The target is a carrier domain-containing protein from Pseudomonadota, and the sequence used here may be a single domain of it.

Target sequence: MSSIEEVKGILDATLSLGGRAKRFDRDTALLGALPELDSMAVVSVLTACEERFGFIIEDDEVSGETFATLGSLADFVDGKINEL

Starting minibinder, 93 residues: SKREFVEEHYRRLHSAYREAAAEFYRITGRVPLSPEQLEALKEEFIAILREVYEEYRRRVEEEYGGDPAVARRIGRIFKGHVILIEGLFINAQ

This is the structural model for those sequences.
Amino acid sequence: MSSIEEVKGILDATLSLGGRAKRFDRDTALLGALPELDSMAVVSVLTACEERFGFIIEDDEVSGETFATLGSLADFVDGKINEL
Amino acid sequence: SKREFVEEHYRRLHSAYREAAAEFYRITGRVPLSPEQLEALKEEFIAILREVYEEYRRRVEEEYGGDPAVARRIGRIFKGHVILIEGLFINAQ
């Protein structure tokens, strides 16, 4: 089961994208490409993932590569879900 | 207050990030850097941010008794800024 559609929803809501995330795909660049994704937005996205999926993210589990594309973020989330 | 403490930490990190980003574009706009030079520059910028974070981490112990909620909040904000630094270098490659 892929989390990608739920992650798109989290991004859309957290960054106030107004539905723009519907058109994202795995290759959509996030970090550096979305001006809405600043340092506090990163914190908010991680928190929203924790709340939505019920896992805890440790700070050493994430990096800029995690946020490089929608695909990399969704893969990270899928990995965390599989650890539950 | 704990809120003002966390906001101060954020502002100091964000100021350091903005300076690092400006310096990054100035350097890379002038001369291409090797992968090794880019990595060294990235680590230099992260070290600057880490020094601010370590100051605030010590203050959590001294001023707030090591309050785990405050400690977690400042750590997460620091990580958010490290991620922004890393993002500069992802887009350079």
């Amino acid at each position: 089961m892929s989390s990608i559609e739920e992650v798109k929803g989290i991004l859309d809501a957290t960054l106030s994208l107004g539905g723009r995330a519907k058109r994202f795909d795995r290759d959509t660049a996030l970090l550096g490409a979305l001006p809405e994704l600043d340092s506090m937005a990163v914190v908010s996205v991680l928190t929203a993932c924790e709340e939505r999926f019920g896992f805890i993210i440790e700070d050493d589990e994430v990096s800029g590569e995690t946020f490089a594309t929608l695909g990399s973020l969704a893969d990270f989330v899928d990995g965390k879900i599989n650890e539950l | 207050s704990k809120r003002e403490f966390v906001e101060e930490h954020y502002r100091r990190l964000h100021s350091a990030y903005r300076e690092a980003a400006a310096e990054f574009y100035r350097i890379t706009g002038r001369v291409p850097l090797s992968p090794e030079q880019l990595e060294a520059l990235k680590e230099e910028f992260i070290a600057i941010l880490r020094e601010v974070y370590e100051e605030y981490r010590r203050r959590v112990e001294e001023e707030y008794g090591g309050d785990p909620a405050v400690a977690r909040r400042i750590g997460r904000i620091f990580k958010g800024h490290v991620i922004l630094i890393e993002g500069l270098f992802i887009n350079a490659q």

The site spans helices and loops of the target. It combines nonpolar side chains, including Leu31, Met40, Val42, Val43, Val62 and Phe67, with polar Ser39 and Ser63 and acidic residues such as Asp38, Glu50 and Asp59. All structures and binding effects described here are computed, and only experiments could confirm them.

Each design mutates the best design so far and is compared with it. Mutated residues always belong to the binder and lie in its third helix unless noted.

## Design 1: Lys79→Asn/Asn91→Val

Lys79 rests against target Asp59 and Val62, hydrogen-bonding to the latter's backbone, while Asn91 grazes target Leu31 and Gly32. The pair of mutations is expected to reduce affinity. Asn79 keeps only the Asp59 contact, but either substitution could be responsible.

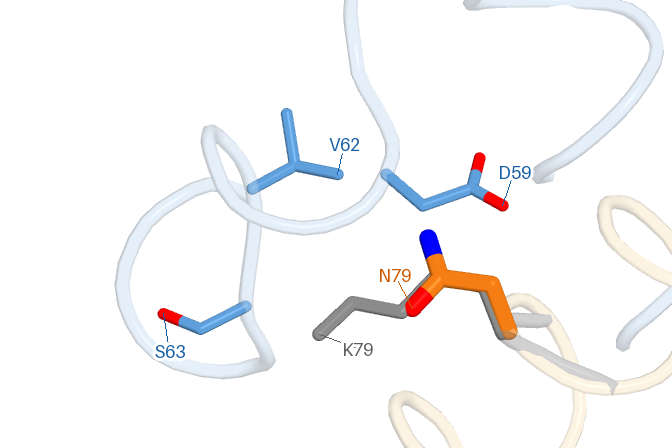
Lys79→Asn is shown with the old side chain gray, the new one orange, and target Asp59, Val62 and Ser63 blue. Only one of the repeated predictions is pictured each time, with dashes for its possible hydrogen bonds; the description keeps to bonds found in a majority of the models.

## Design 2: Lys79→Phe/Gly80→Met/Glu86→Thr

Lys79 meets target Asp59 and Val62, Gly80 skims Ser39 and Val42, and Glu86 hydrogen-bonds to the target backbone at Gly64. A large reduction in affinity is expected. No reliable complex emerges, perhaps because two bulky neighbors crowd the interface.

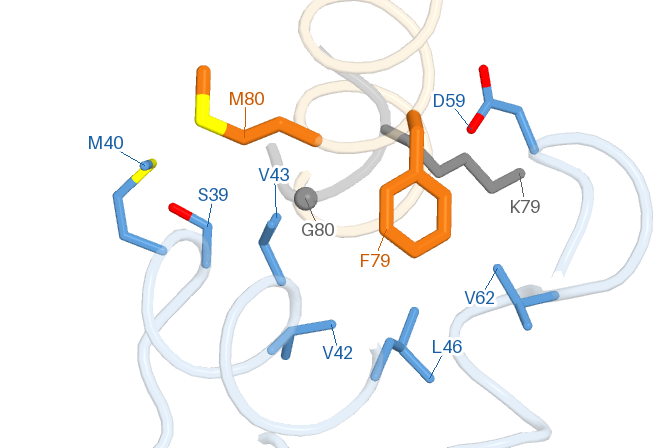
Lys79→Phe/Gly80→Met appears beside target Ser39, Val42, Asp59 and Val62.

## Design 3: Lys79→Thr/Leu84→Arg

Lys79 contacts target Asp59 and Val62, and Leu84 lies against target Asp38 and Ser39. This combination is expected to enhance affinity, and both mutations are carried forward. Thr79 retains Asp59, while Arg84 adds a hydrogen bond to the backbone of target Leu37. Binder Arg76 now reaches target Leu46, and binder Ile83 reaches Val62, although binder His81 loses its bond to target Ser39. Closer packing may explain the gain, but neither mutation is isolated.

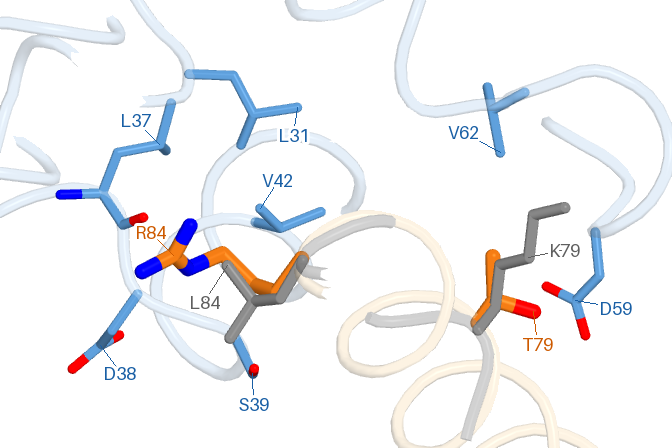
Lys79→Thr/Leu84→Arg is drawn with target Leu37, Asp38, Ser39, Asp59 and Val62.

## Design 4: Arg72→Met/Ile77→Tyr/Gly80→Ser

Here Arg72 has no stable partner, Ile77 touches target Met40, and Gly80 brushes target Ser39, Val42 and Val43. These mutations are expected to reduce affinity sharply. Tyr77 adds contact with Val43 and Ser80 bonds to the Ser39 backbone, but binder Arg76 and Arg84 lose their links to target Leu46 and Leu37. The added bulk may unsettle the helix.

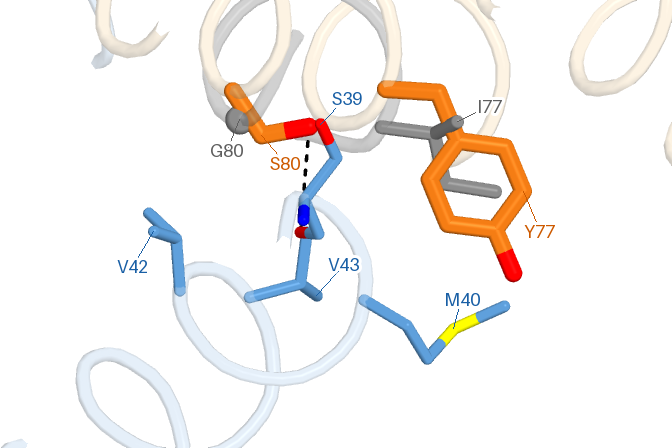
Ile77→Tyr/Gly80→Ser faces target Ser39, Met40, Val42 and Val43.

## Design 5: Arg84→His

Arg84 sits against target Asp38 and Ser39 and bonds to the Leu37 backbone. Histidine is expected to reduce affinity. Yet it touches target Leu31 and hydrogen-bonds along the backbone from Leu37 to Ser39, so the contacts do not explain the loss.

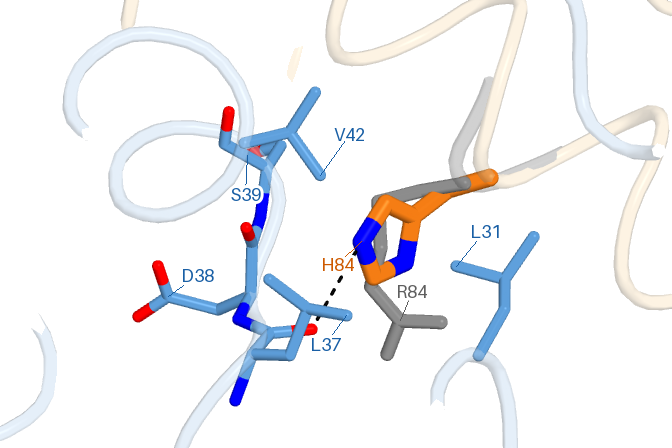
Arg84→His is shown near target Leu31, Leu37, Asp38 and Ser39.

## Design 6: Thr79→His/Ile83→His/Arg84→Thr

Thr79 touches target Asp59, Ile83 nestles among target Leu31, Val42, Val62, Ser63 and Phe67, and Arg84 spans target Leu37 to Ser39. Expected affinity falls steeply, and the binder cannot be placed with confidence. A polar ring in the largely hydrophobic pocket is one plausible cause.

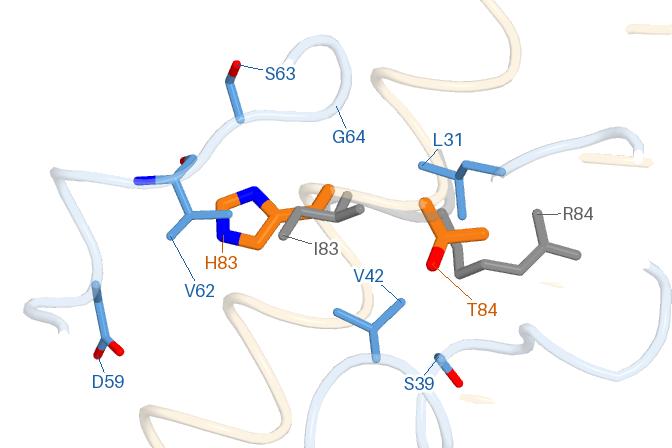
Ile83→His/Arg84→Thr appears with target Leu31, Ser39, Val42 and Val62.

## Design 7: Tyr10→His/Arg72→Val

Tyr10, in the first helix, leans on target Met40, while Arg72 still lacks a stable partner. The changes are expected to reduce affinity greatly. His10 keeps the Met40 contact and Val72 makes no lasting one, leaving the drop unexplained by contacts.

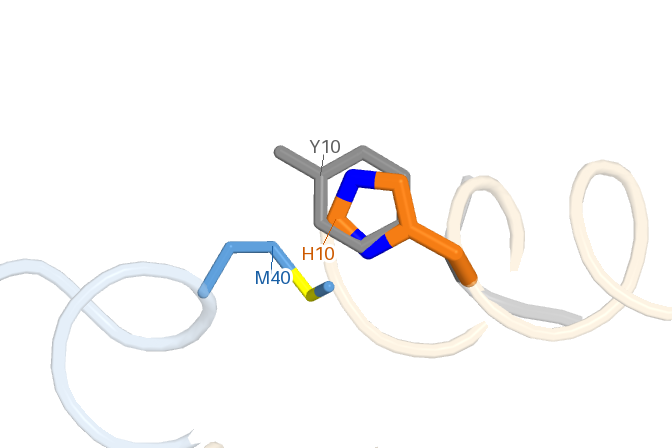
Tyr10→His is drawn beside target Met40.

## Design 8: Tyr10→Leu/Gly75→His

Tyr10 contacts target Met40, and Gly75 only just reaches target Asp59. Reduced affinity is expected, even though Leu10 still meets Met40 and His75 hydrogen-bonds to Asp59. Tyrosine's broad ring may suit methionine better, but its effect cannot be separated from that of His75.

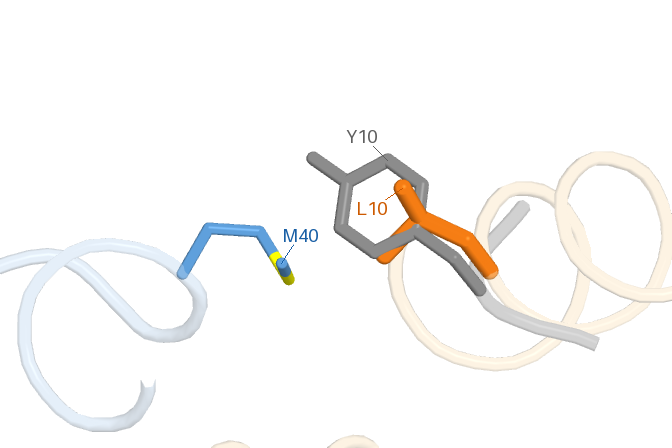
Tyr10→Leu is shown against target Met40.

## Design 9: Gly80→Gln

Gly80 lies in glancing contact with target Ser39, Val42 and Val43. This single mutation is expected to reduce affinity severely. No dependable binding arrangement remains, suggesting that the helix runs too close to the target here to fit a long side chain.

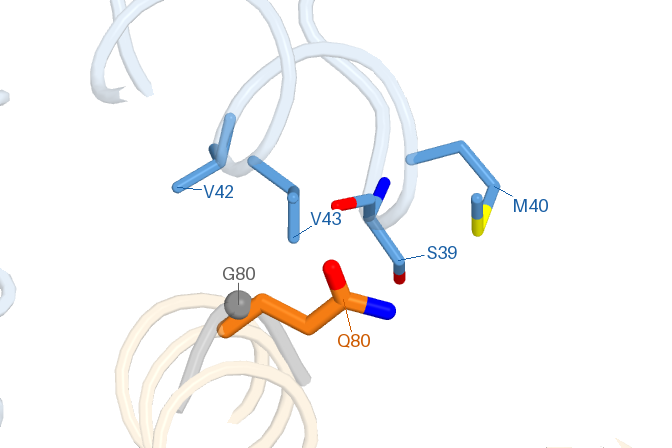
Gly80→Gln appears with target Ser39, Met40, Val42 and Val43.

## Design 10: Phe45→Leu/Gly80→Ala/Phe89→Val

Neither Phe45, in the second helix, nor Phe89 consistently touches the target, while Gly80 skims target Ser39, Val42 and Val43. Together the mutations are expected to enhance affinity, and all three enter the best design so far. Ala80 settles against Ser39 and Val42, and binder His81 and Asn91 gain hydrogen bonds to target Ser39 and the Leu31 backbone. Binder Ile77, Ile83 and Arg84 lose contact with target Met40, Val42 and Leu37, respectively.

Alanine favors helices and may fill a small gap. Leu45 and Val89 stay off the interface but could contribute through the fold.

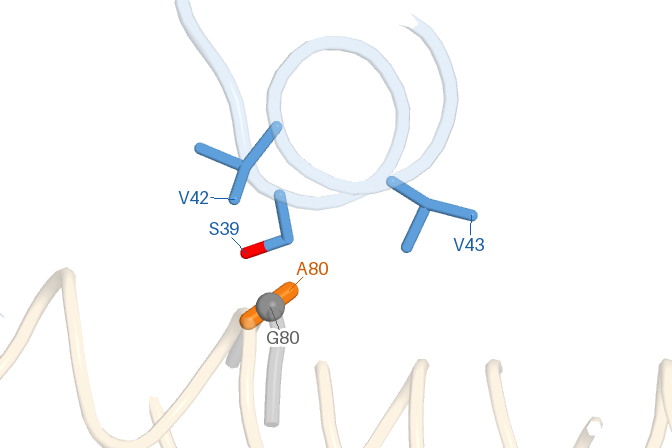
Gly80→Ala faces target Ser39, Val42 and Val43.

## Design 11: Tyr10→Glu/Arg72→Val

Tyr10 rests on target Met40, and Arg72 now forms a salt bridge with target Glu50. Replacing both is expected to reduce affinity. Glu10 still touches Met40, but the bridge disappears, as does binder Arg76's contact with target Leu46. Losing a charge pair and placing a charge beside methionine may both be costly.

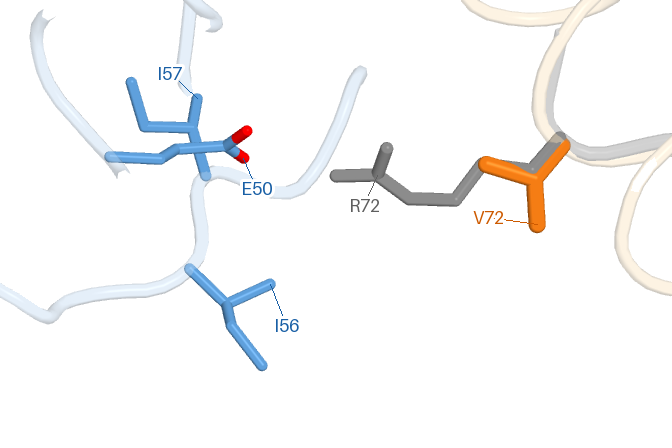
Arg72→Val is drawn with target Glu50, Ile56 and Ile57.

## Design 12: Gly75→Asn/Ile83→Leu/Ile90→Asn

Gly75 grazes target Asp59, Ile83 occupies the pocket of target Leu31, Val62, Ser63 and Phe67, and Ile90 covers target Gly64 and Glu65. The expected result is a large loss of affinity. No convincing complex forms, possibly because two nonpolar contact points change at once.

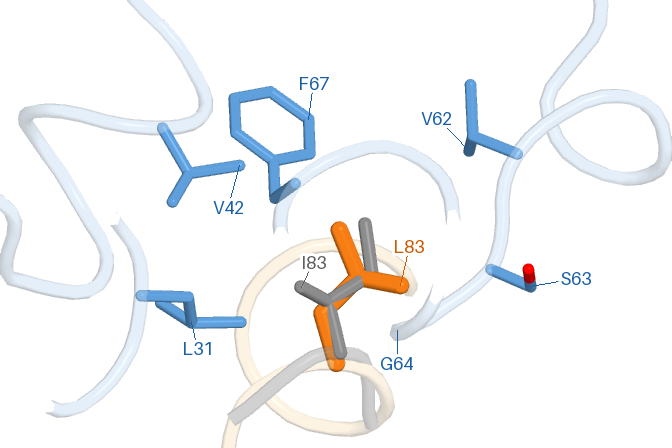
Ile83→Leu is shown among target Leu31, Val62, Ser63 and Phe67.

## Design 13: Arg84→Leu

Arg84 contacts target Asp38 and Ser39, now without its bond to Leu37. Returning to leucine is expected to enhance affinity, and the mutation is kept. Leu84 touches the same residues, so contacts alone give no explanation. It may cover that surface without the cost of partly burying a flexible, charged group. This hints that Thr79 drove the gain in design 3, although the background differs.

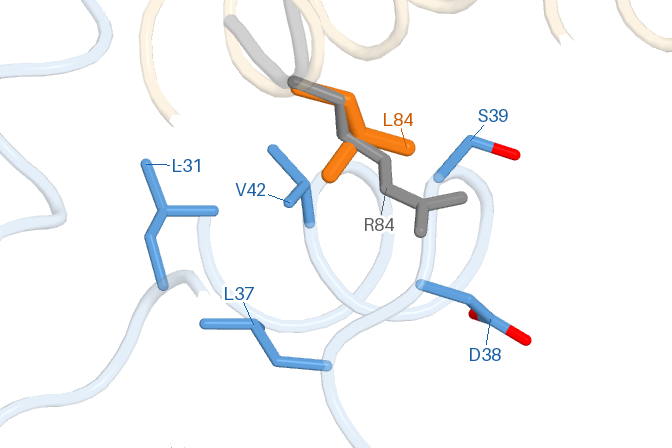
Arg84→Leu appears beside target Leu37, Asp38 and Ser39.

## Design 14: Ile83→Leu/Leu84→Gln/Gly87→Lys

Ile83 fills its pocket, Leu84 meets target Asp38 and Ser39, and Gly87 brushes target Leu31. This set is expected to reduce affinity substantially. Gln84 and Lys87 both bond to the backbone of target Leu37, but Leu83 trades target Leu31 and Val62 for Val42, and binder Ile90 leaves target Gly64 and Glu65. The new polar bonds apparently cannot repay the disturbed packing.

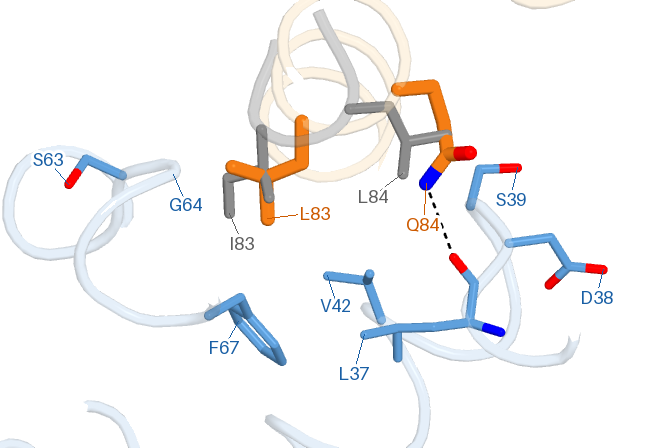
Ile83→Leu/Leu84→Gln is drawn with target Leu37, Asp38, Ser39, Val42 and Phe67.

## Design 15: His14→Asp/Arg76→Trp/Gly87→Leu

His14, in the first helix, lightly touches target Ser39, as Gly87 does Leu31. Arg76 lies across target Val43 and Leu46, forms salt bridges with Glu50 and Asp59, and bonds to the Ile57 backbone. Affinity is expected to drop greatly. Trp76 keeps these neighbors but cannot form salt bridges, and the binder shifts, drawing its Ile83 away from target Val62 and Phe67. Lost charge and added bulk may both contribute.

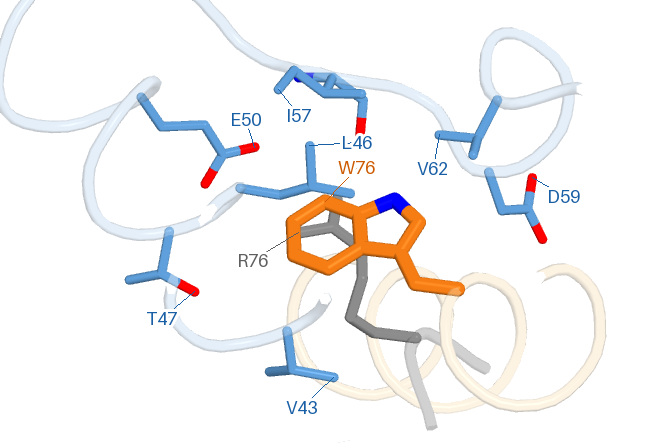
Arg76→Trp faces target Val43, Leu46, Glu50, Ile57 and Asp59.

## Design 16: Arg72→Tyr/Arg76→Asn

Both arginines pair with target Glu50, and Arg76 also pairs with Asp59. Their replacement is expected to reduce affinity strongly. Tyr72 hydrogen-bonds to Glu50, while Asn76 scarcely reaches target Val43 and Asp59. This acidic patch seems to prefer long, positive side chains.

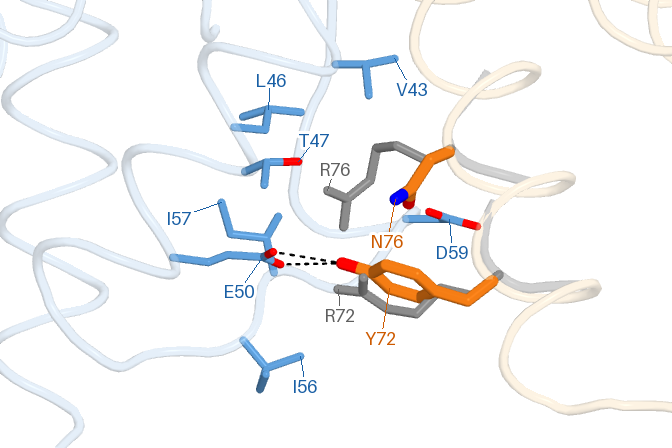
Arg72→Tyr/Arg76→Asn is shown with target Val43, Glu50 and Asp59.

## Design 17: Ile83→Asn

Ile83 is surrounded by target Leu31, Val62, Ser63 and Phe67. Asparagine alone is expected to reduce affinity drastically. The binder has no well-defined placement, probably because a small amide cannot replace isoleucine's hydrophobic surface.

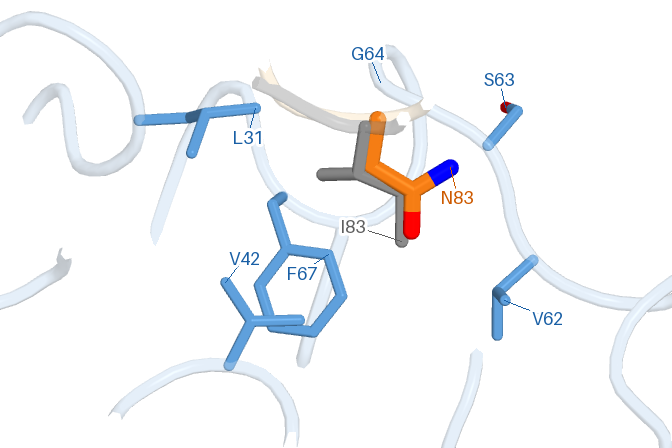
Ile83→Asn appears among target Leu31, Val62, Ser63 and Phe67.

## What the predictions favor

Design 13 is the best overall, with predicted affinity far above that of the start. Its net mutations are Phe45→Leu/Lys79→Thr/Gly80→Ala/Phe89→Val, and its interface is modelled with confidence.

Final sequence: SKREFVEEHYRRLHSAYREAAAEFYRITGRVPLSPEQLEALKEELIAILREVYEEYRRRVEEEYGGDPAVARRIGRIFTAHVILIEGLVINAQ

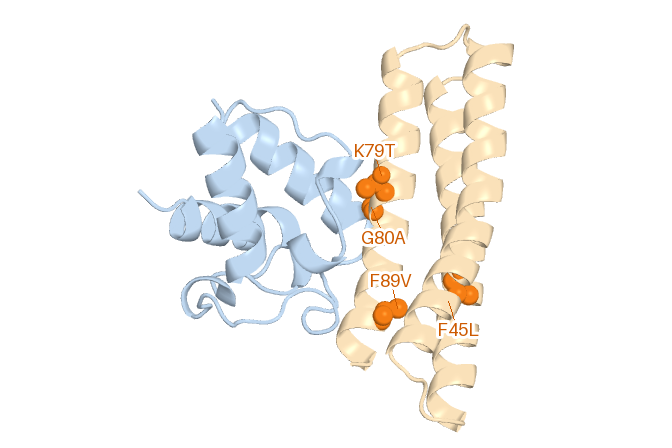
The final complex shows the target in pale blue and the binder in pale orange, with side chains that differ from the start as orange spheres.

The predictions favor a binder whose third helix carries a hydrophobic anchor and a charged one. Ile83 fills the pocket lined by target Leu31, Val62 and Phe67, while Arg76 bridges target Glu50 and Asp59, supported by binder Arg72. Between the anchors, the favored design has compact side chains, threonine at 79 and alanine at 80, and at 84 leucine is preferred to arginine. Binder Tyr10, His81, Glu86, Ile90 and Asn91 complete the interface, though none is tested alone.

The predictions argue against long side chains at 80, polar ones at 83 and, less directly, removing the positive charge at 76. Even leucine at 83 appears only in designs with much lower expected affinity, and extra hydrogen bonds seem a poor trade when they disturb the existing packing.